# Fitting a minibinder to a muconolactone isomerase domain

The starting design is a small helical binder set against a muconolactone isomerase domain-containing protein from Sphingobacteriales bacterium UPWRP_1. All structures here are computed, and every effect on binding is predicted, not measured.

Target sequence: MSLYMIDIQLPDDFTPDFIELIPYQRAHIDQLMNNGKVVSYSLAANRSKLWVIIDADNRREVYDILSGFPIFDYIKPIVSELAFHNHAEHGLLQFSLN

Starting binder: SEEEKKEKYKELQSLAFDLANLLPFKSKNPEASEEFRAVFKEFEEIYKELGEDVPPEFKKLFEKYKEALNQ

Backbone model:
Amino acid sequence: MSLYMIDIQLPDDFTPDFIELIPYQRAHIDQLMNNGKVVSYSLAANRSKLWVIIDADNRREVYDILSGFPIFDYIKPIVSELAFHNHAEHGLLQFSLN
Amino acid sequence: SEEEKKEKYKELQSLAFDLANLLPFKSKNPEASEEFRAVFKEFEEIYKELGEDVPPEFKKLFEKYKEALNQ
Repeated sequence: MSLYMIDIQLPDDFTPDFIELIPYQRAHIDQLMNNGKVVSYSLAANRSKLWVIIDADNRREVYDILSGFPIFDYIKPIVSELAFHNHAEHGLLQFSLN
Repeated sequence: SEEEKKEKYKELQSLAFDLANLLPFKSKNPEASEEFRAVFKEFEEIYKELGEDVPPEFKKLFEKYKEALNQ
């Protein structure tokens, strides 16, 4: 089991055809989070990029998961295997910032 | 100006994208429903400012989101 960072360049032009896929994409990726296959996802403020962290056994499984994305035909993902992924836990950060 | 119209169209597209992201959750989440309504207000404003410059495909999308406000 390894973590993979997926760097996704979104289309320059948000055509209606692409936009109509977004509700399905959002529901799909949230279901993958509920199943534990997607650890996190982040959207750039200018909507140009989507970053996804996937928990998978190998690179082939990562690509199988990506091929199921409703928006797959509009993206060219770049897949990087992570040595580690670390994030702040809510309890640690919420107590100390003041 | 022609540059101003292009910038408004890009804004229209971004707002439509945001509405699309909220759509699956609005009926189940009051905060998502409230955000959808707020974003749609901005989307509608830009849509009306563009008028006939809006591509026909977006008119169908606009009506879809307008109808979603009541669901």

The binder's first helix makes most of the contact. Its Phe17 sits among the target's Phe14, Phe18, Ile22, Leu43 and Arg47, while its Gln13 hydrogen-bonds to the loop at Asp13 and Phe14, and its Asp18 forms a salt bridge with Arg47. The third helix covers the target's Pro16, Ile19 and Glu20. Mutations are always in the binder.

## Round 1

With phenylalanine 25 to alanine and glutamate 57 to tyrosine, the variant may well bind about as tightly as the start, which stays. Ala25 only grazes the target's Arg26, where phenylalanine rested, while Tyr57 adds a backbone hydrogen bond at the target's Pro16 and reaches Glu20. Gains and losses may cancel.

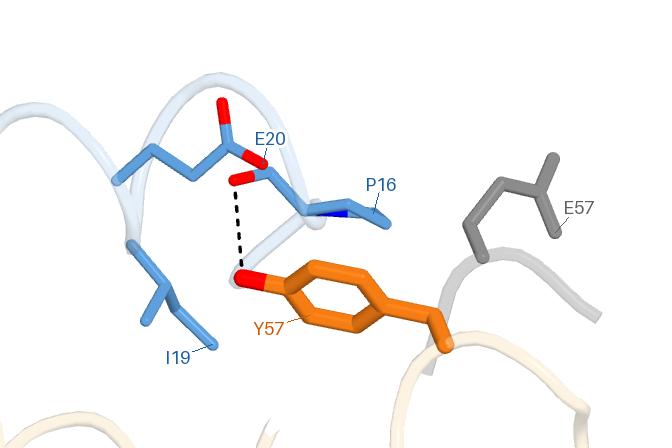
Glutamate 57 to tyrosine near the target's Pro16, Ile19 and Glu20, with the old side chain gray, the new orange and target residues blue. Each close-up shows one of several predicted models, with close polar atoms joined by dashes; the discussion ignores those that don't recur across predictions.

## Round 2

For asparagine 21 to tyrosine with proline 24 to tryptophan, predicted binding deteriorates sharply. The original first-helix residues touch the target's Ile22 and Pro23, respectively, but the variant cannot be placed reliably. Either large ring might crowd that target helix.

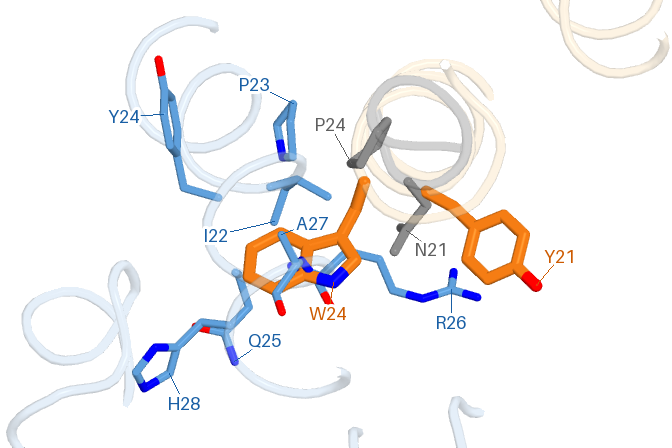
Asparagine 21 to tyrosine and proline 24 to tryptophan, overlaid on the earlier pose near the target's Ile22, Pro23 and Arg26.

## Round 3

The phenylalanine 17 to asparagine form is predicted to perform far worse than the start, and finds no dependable position. A short amide is probably a poor substitute for a ring in the largely hydrophobic pocket lined by the target's Phe14, Phe18, Ile22 and Leu43.

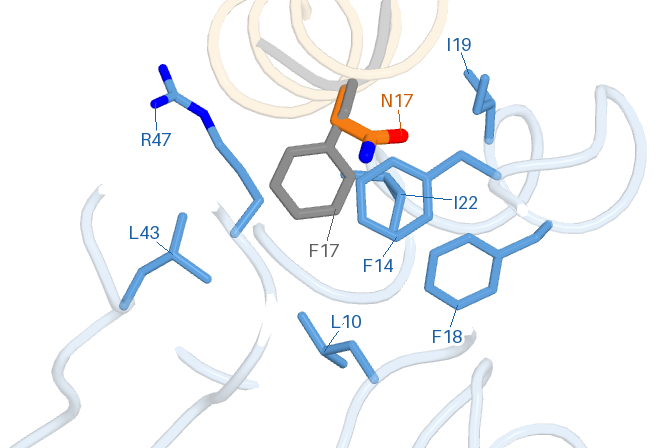
Phenylalanine 17 to asparagine, overlaid on the earlier pose among the target's Phe14, Phe18, Ile22 and Leu43.

## Round 4

Carrying phenylalanine 25 to tyrosine and glutamate 57 to aspartate, the binder improves in predicted binding and becomes the best design so far. Tyr25 keeps the contact with the target's Arg26 and adds a hydrogen bond to Asp30, while Asp57 still touches the target's Pro16. The new hydroxyl is a plausible explanation, though neither mutation is tested alone.

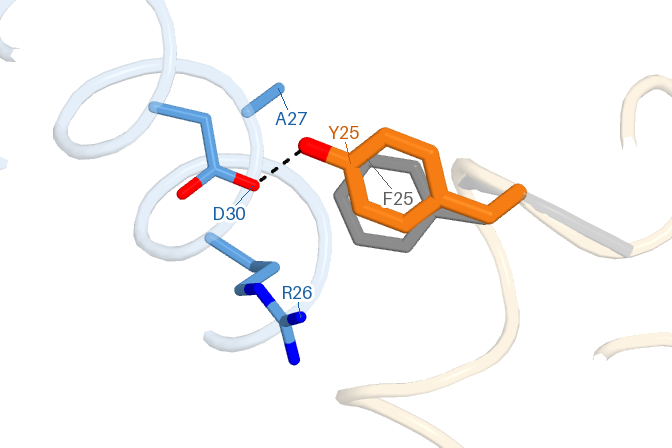
Phenylalanine 25 to tyrosine beside the target's Arg26 and Asp30.

## Round 5

Alanine 16 to glycine with phenylalanine 58 to tryptophan is computed to be strongly unfavorable. The binder shifts to a different pose. Gly16 gives up alanine's contact with the target's Ile19, and the third helix's Trp58 lies against the target's Ile22 and Pro23, hydrogen-bonding to the Ile19 backbone, whereas phenylalanine covered Pro16 and Ile19.

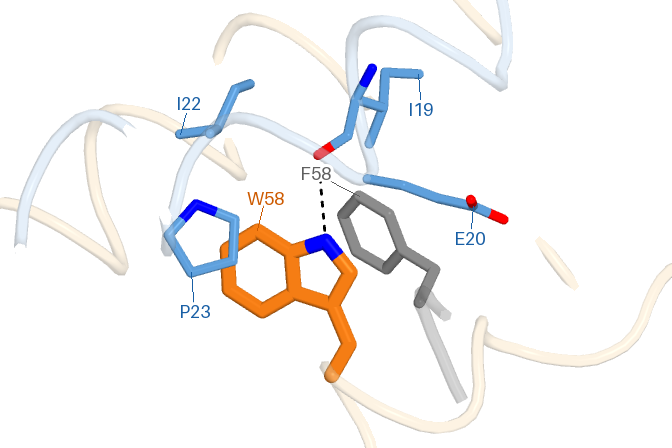
Phenylalanine 58 to tryptophan near the target's Ile19, Ile22 and Pro23, with the old binder overlaid on the new pose.

## Round 6

The variant with glutamine 13 to histidine and alanine 20 to tyrosine may well bind far less tightly than the best design so far. Its placement is uncertain. Histidine may miss glutamine's hydrogen bonds to the target loop, and tyrosine may not fit where alanine meets the target's Ile22 and Pro23.

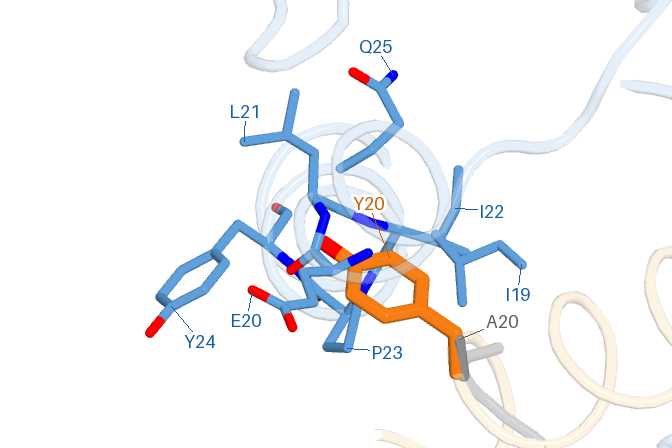
Alanine 20 to tyrosine, overlaid on the earlier pose near the target's Ile19, Ile22 and Pro23.

## Round 7

For phenylalanine 17 to leucine with leucine 61 to lysine, modelled binding falls steeply, and no trustworthy pose emerges. Leucine may underfill the pocket, while lysine brings charge to where Leu61 touches the target's Ile19. Either could be responsible.

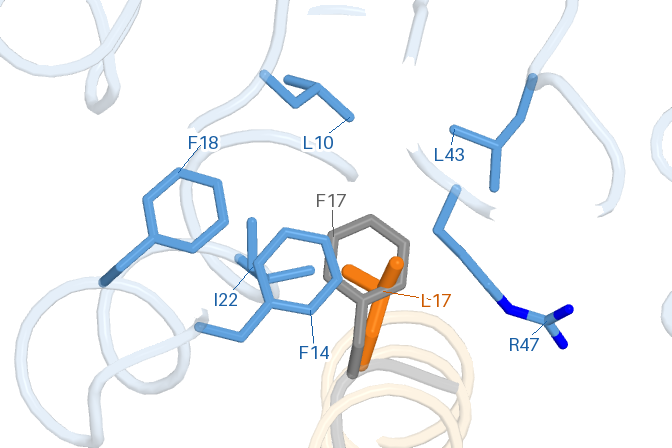
Phenylalanine 17 to leucine, overlaid on the earlier pose among the target's Phe14, Phe18, Ile22 and Leu43.

## Round 8

The aspartate 18 to lysine form is expected to perform worse than the best design so far. The salt bridge to the target's Arg47 gives way to neighboring positive charges, which presumably repel.

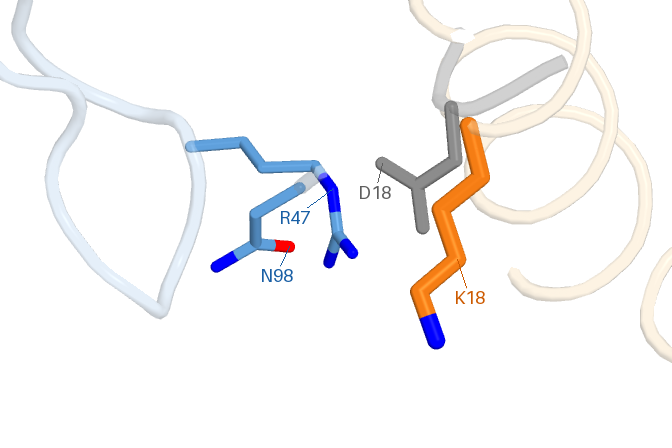
Aspartate 18 to lysine near the target's Arg47 and Asn98.

## Round 9

Carrying leucine 23 to isoleucine and glutamate 35 to isoleucine, the binder is essentially unchanged in predicted binding, and neither is kept. Ile23 meets the target's Pro23 as leucine did, and position 35, on the second helix, makes no lasting contact either way.

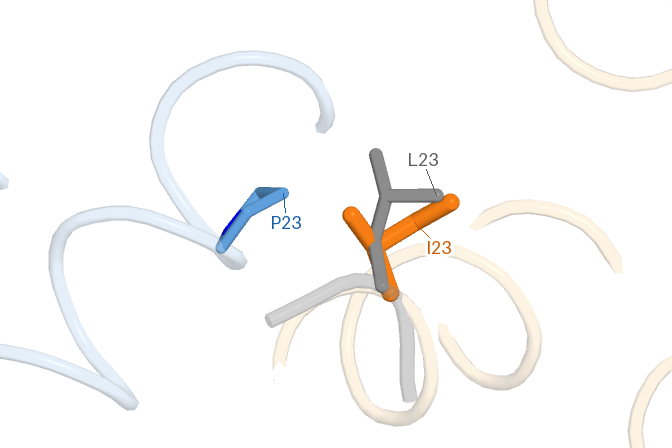
Leucine 23 to isoleucine against the target's Pro23.

## Round 10

Aspartate 18 to glutamate is predicted to be unfavorable. The salt bridge to the target's Arg47 survives, so the contacts do not explain the loss. The longer side chain may be costlier to hold in place.

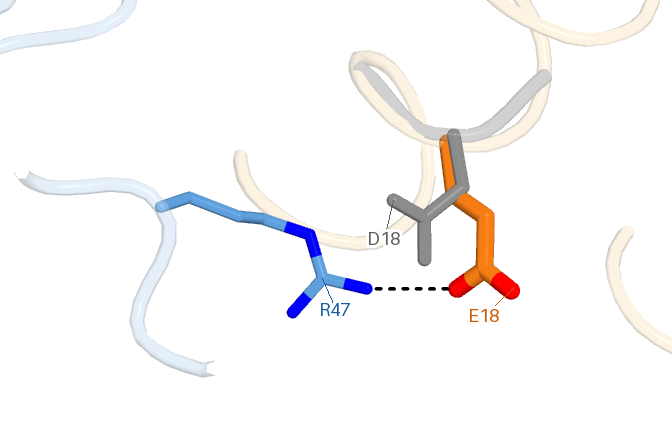
Aspartate 18 to glutamate beside the target's Arg47.

## Round 11

Taken alone, alanine 16 to glycine may well tighten binding, and it is carried forward. Position 16 now only brushes the target's Ile19, but the binder's Ala20 reaches that residue, and its Asn21 and Tyr25 gain hydrogen bonds to the target's Arg26. Removing the methyl may let the helix settle better. This also points to Trp58 as the trouble in round 5.

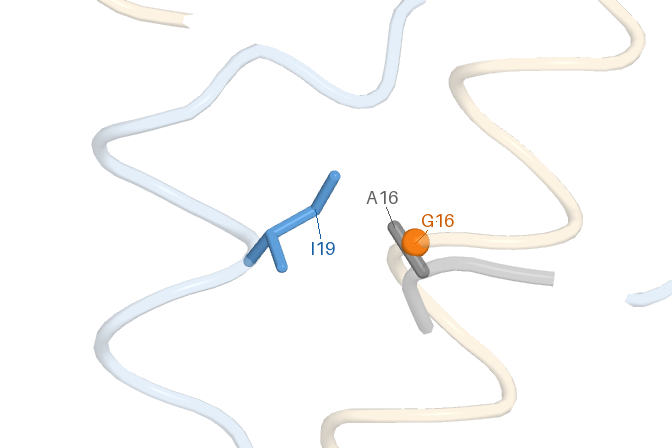
Alanine 16 to glycine beside the target's Ile19.

## Round 12

For phenylalanine 17 to histidine, predicted binding deteriorates badly, with no reliable placement. Histidine is aromatic, but probably too small and polar for the pocket around the target's Phe14 and Phe18.

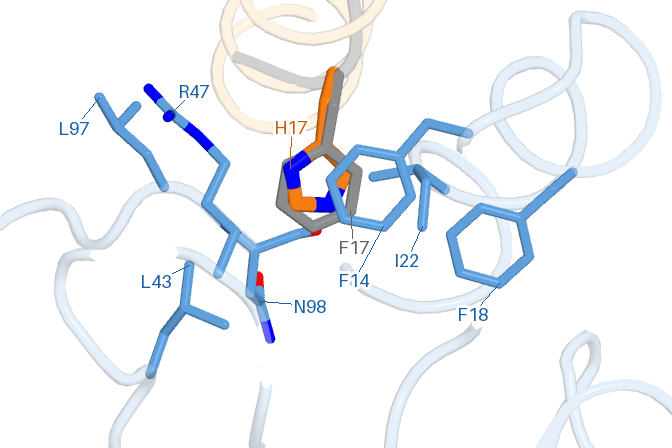
Phenylalanine 17 to histidine among the target's Phe14, Phe18, Ile22 and Leu43.

## Round 13

The form with phenylalanine 17 to tryptophan and aspartate 18 to isoleucine performs far worse in the prediction. Trp17 keeps the pocket contacts and adds the target's Leu10, but Ile18 touches the target's Arg47 without a salt bridge, and the binder's Gln13 loses its hydrogen bonds. The extra bulk, the lost charge or both may be responsible.

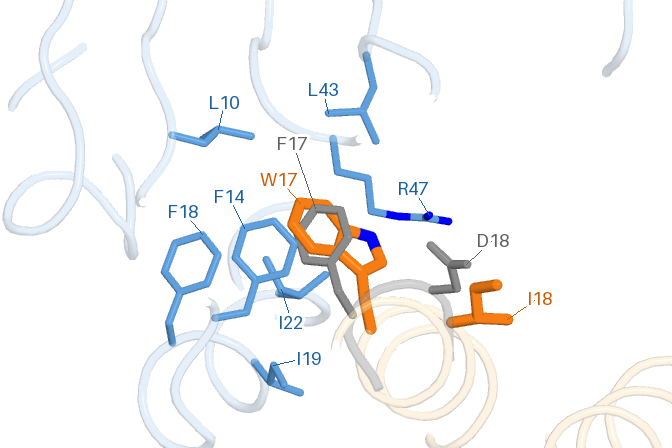
Phenylalanine 17 to tryptophan and aspartate 18 to isoleucine near the target's Leu10, Phe14 and Arg47.

## Round 14

Carrying alanine 20 to leucine and tyrosine 65 to glutamate, the binder is severely impaired in predicted binding, and its position is unresolved. Ala20 nestles against the target's Ile19, Ile22 and Pro23, whereas the third helix's Tyr65 only skims Ile19. Crowding at position 20 seems the likelier cause.

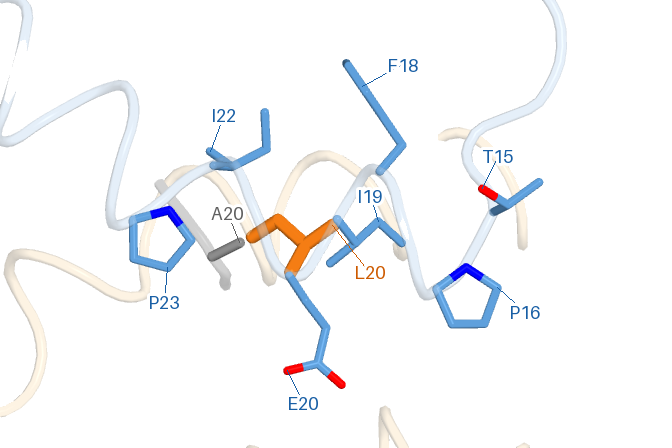
Alanine 20 to leucine, overlaid on the earlier pose near the target's Ile19, Ile22 and Pro23.

## Round 15

Alanine 20 to tyrosine, now by itself, is computed to be very unfavorable. Again the binder cannot be placed with confidence. With rounds 6 and 14, this suggests that the target's helix leaves room here for only a small side chain.

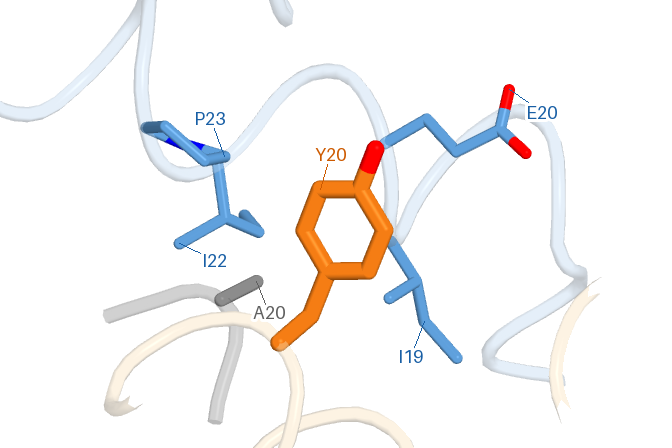
Alanine 20 to tyrosine near the target's Ile19, Ile22 and Pro23.

## Round 16

With glutamine 13 to histidine and glycine 16 to arginine, the variant may well bind far more weakly, and it yields no convincing pose. Arginine could crowd the target's Ile19, and histidine could disrupt the hydrogen bonds to the target loop. Their effects cannot be separated.

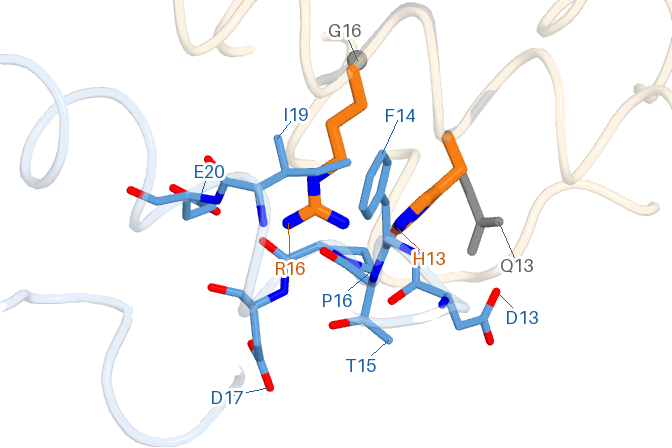
Glutamine 13 to histidine and glycine 16 to arginine, overlaid on the earlier pose near the target's Asp13, Phe14 and Ile19.

## Round 17

For serine 14 to isoleucine with tyrosine 65 to leucine, predicted binding improves, and both are kept. Serine hardly reaches the target's Phe14 and Arg47, whereas Ile14 rests against both. Leu65 gives up a marginal contact with the target's Ile19. Added hydrophobic contact beside the pocket is a reasonable explanation, though the pair is only tested together.

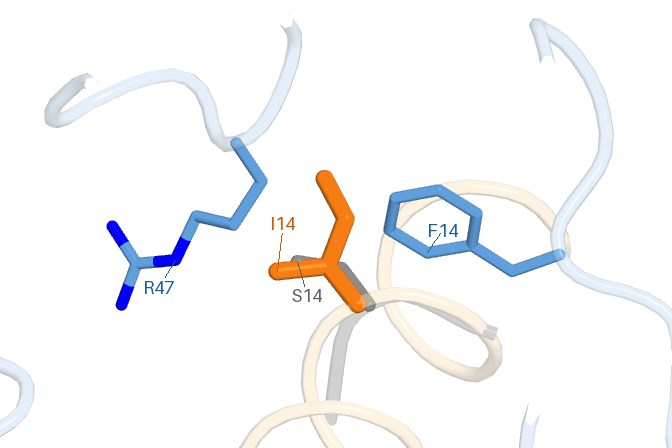
Serine 14 to isoleucine against the target's Phe14 and Arg47.

## Round 18

The aspartate 18 to alanine form is expected to perform far worse than the best design so far. Both the salt bridge to the target's Arg47 and a contact with its Leu97 disappear. The binder's Gln13 and Ile14 also lose contacts, suggesting that aspartate steadies this stretch of the interface.

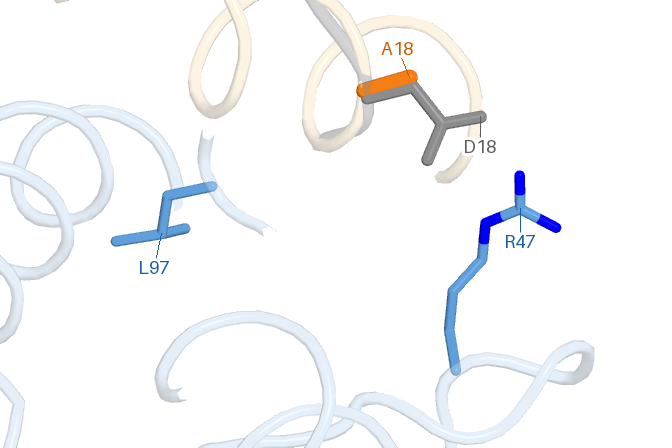
Aspartate 18 to alanine near the target's Arg47 and Leu97.

## Round 19

Carrying glutamate 35 to alanine and leucine 61 to phenylalanine, the binder is greatly impaired in predicted binding. Glu35 by now hydrogen-bonds to the backbone of the target's Leu97, and alanine loses that link. Phe61 keeps the target's Ile19 but trades Pro16 for Glu20. Either change could matter.

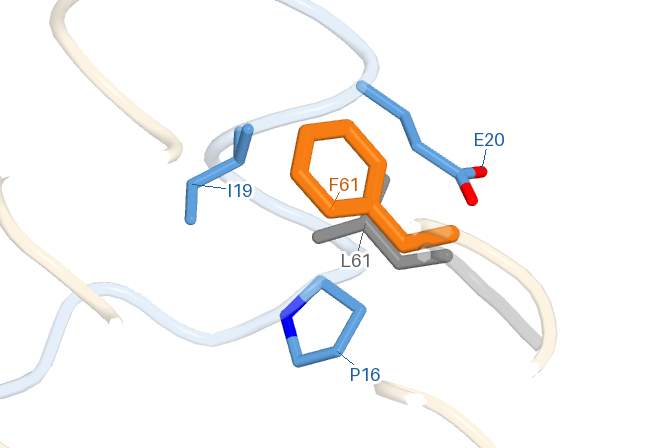
Leucine 61 to phenylalanine near the target's Pro16, Ile19 and Glu20.

## What the target wants

The best design overall comes from round 17 and carries Ile14, Gly16, Tyr25, Asp57 and Leu65. Its interface is confidently modelled, and its predicted binding is far better than the start's.

Final binder: SEEEKKEKYKELQILGFDLANLLPYKSKNPEASEEFRAVFKEFEEIYKELGEDVPPDFKKLFEKLKEALNQ

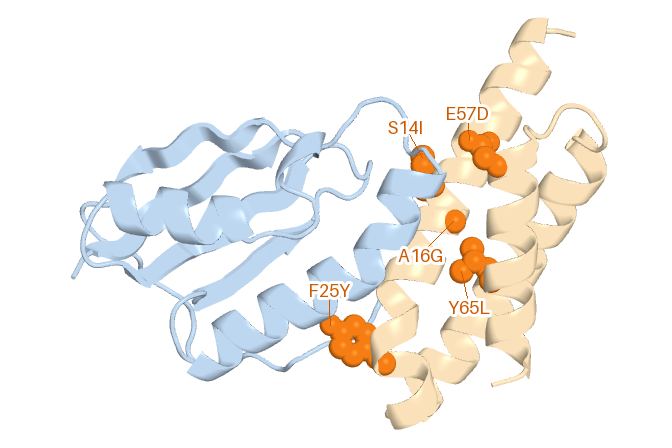
The whole final complex, with the target pale blue, the binder pale orange and side chains that differ from the start as orange spheres.

The predictions favor phenylalanine at binder position 17, filling the target's hydrophobic pocket, and aspartate at 18, paired with the target's Arg47. Even glutamate falls short there. They also favor very small residues facing the target's helix at Ile19 to Pro23: glycine at 16 and alanine at 20.

With less certainty, since the evidence comes from paired mutations, they favor isoleucine at 14 beside the pocket and tyrosine at 25 reaching the target's Arg26 and Asp30. The same caution applies to keeping the binder's Gln13 for its hydrogen bonds, and its Phe58 and Leu61 over the target's Pro16 and Ile19. Above all, they argue against polar residues at 17, removing or reversing the charge at 18, and bulk at 20.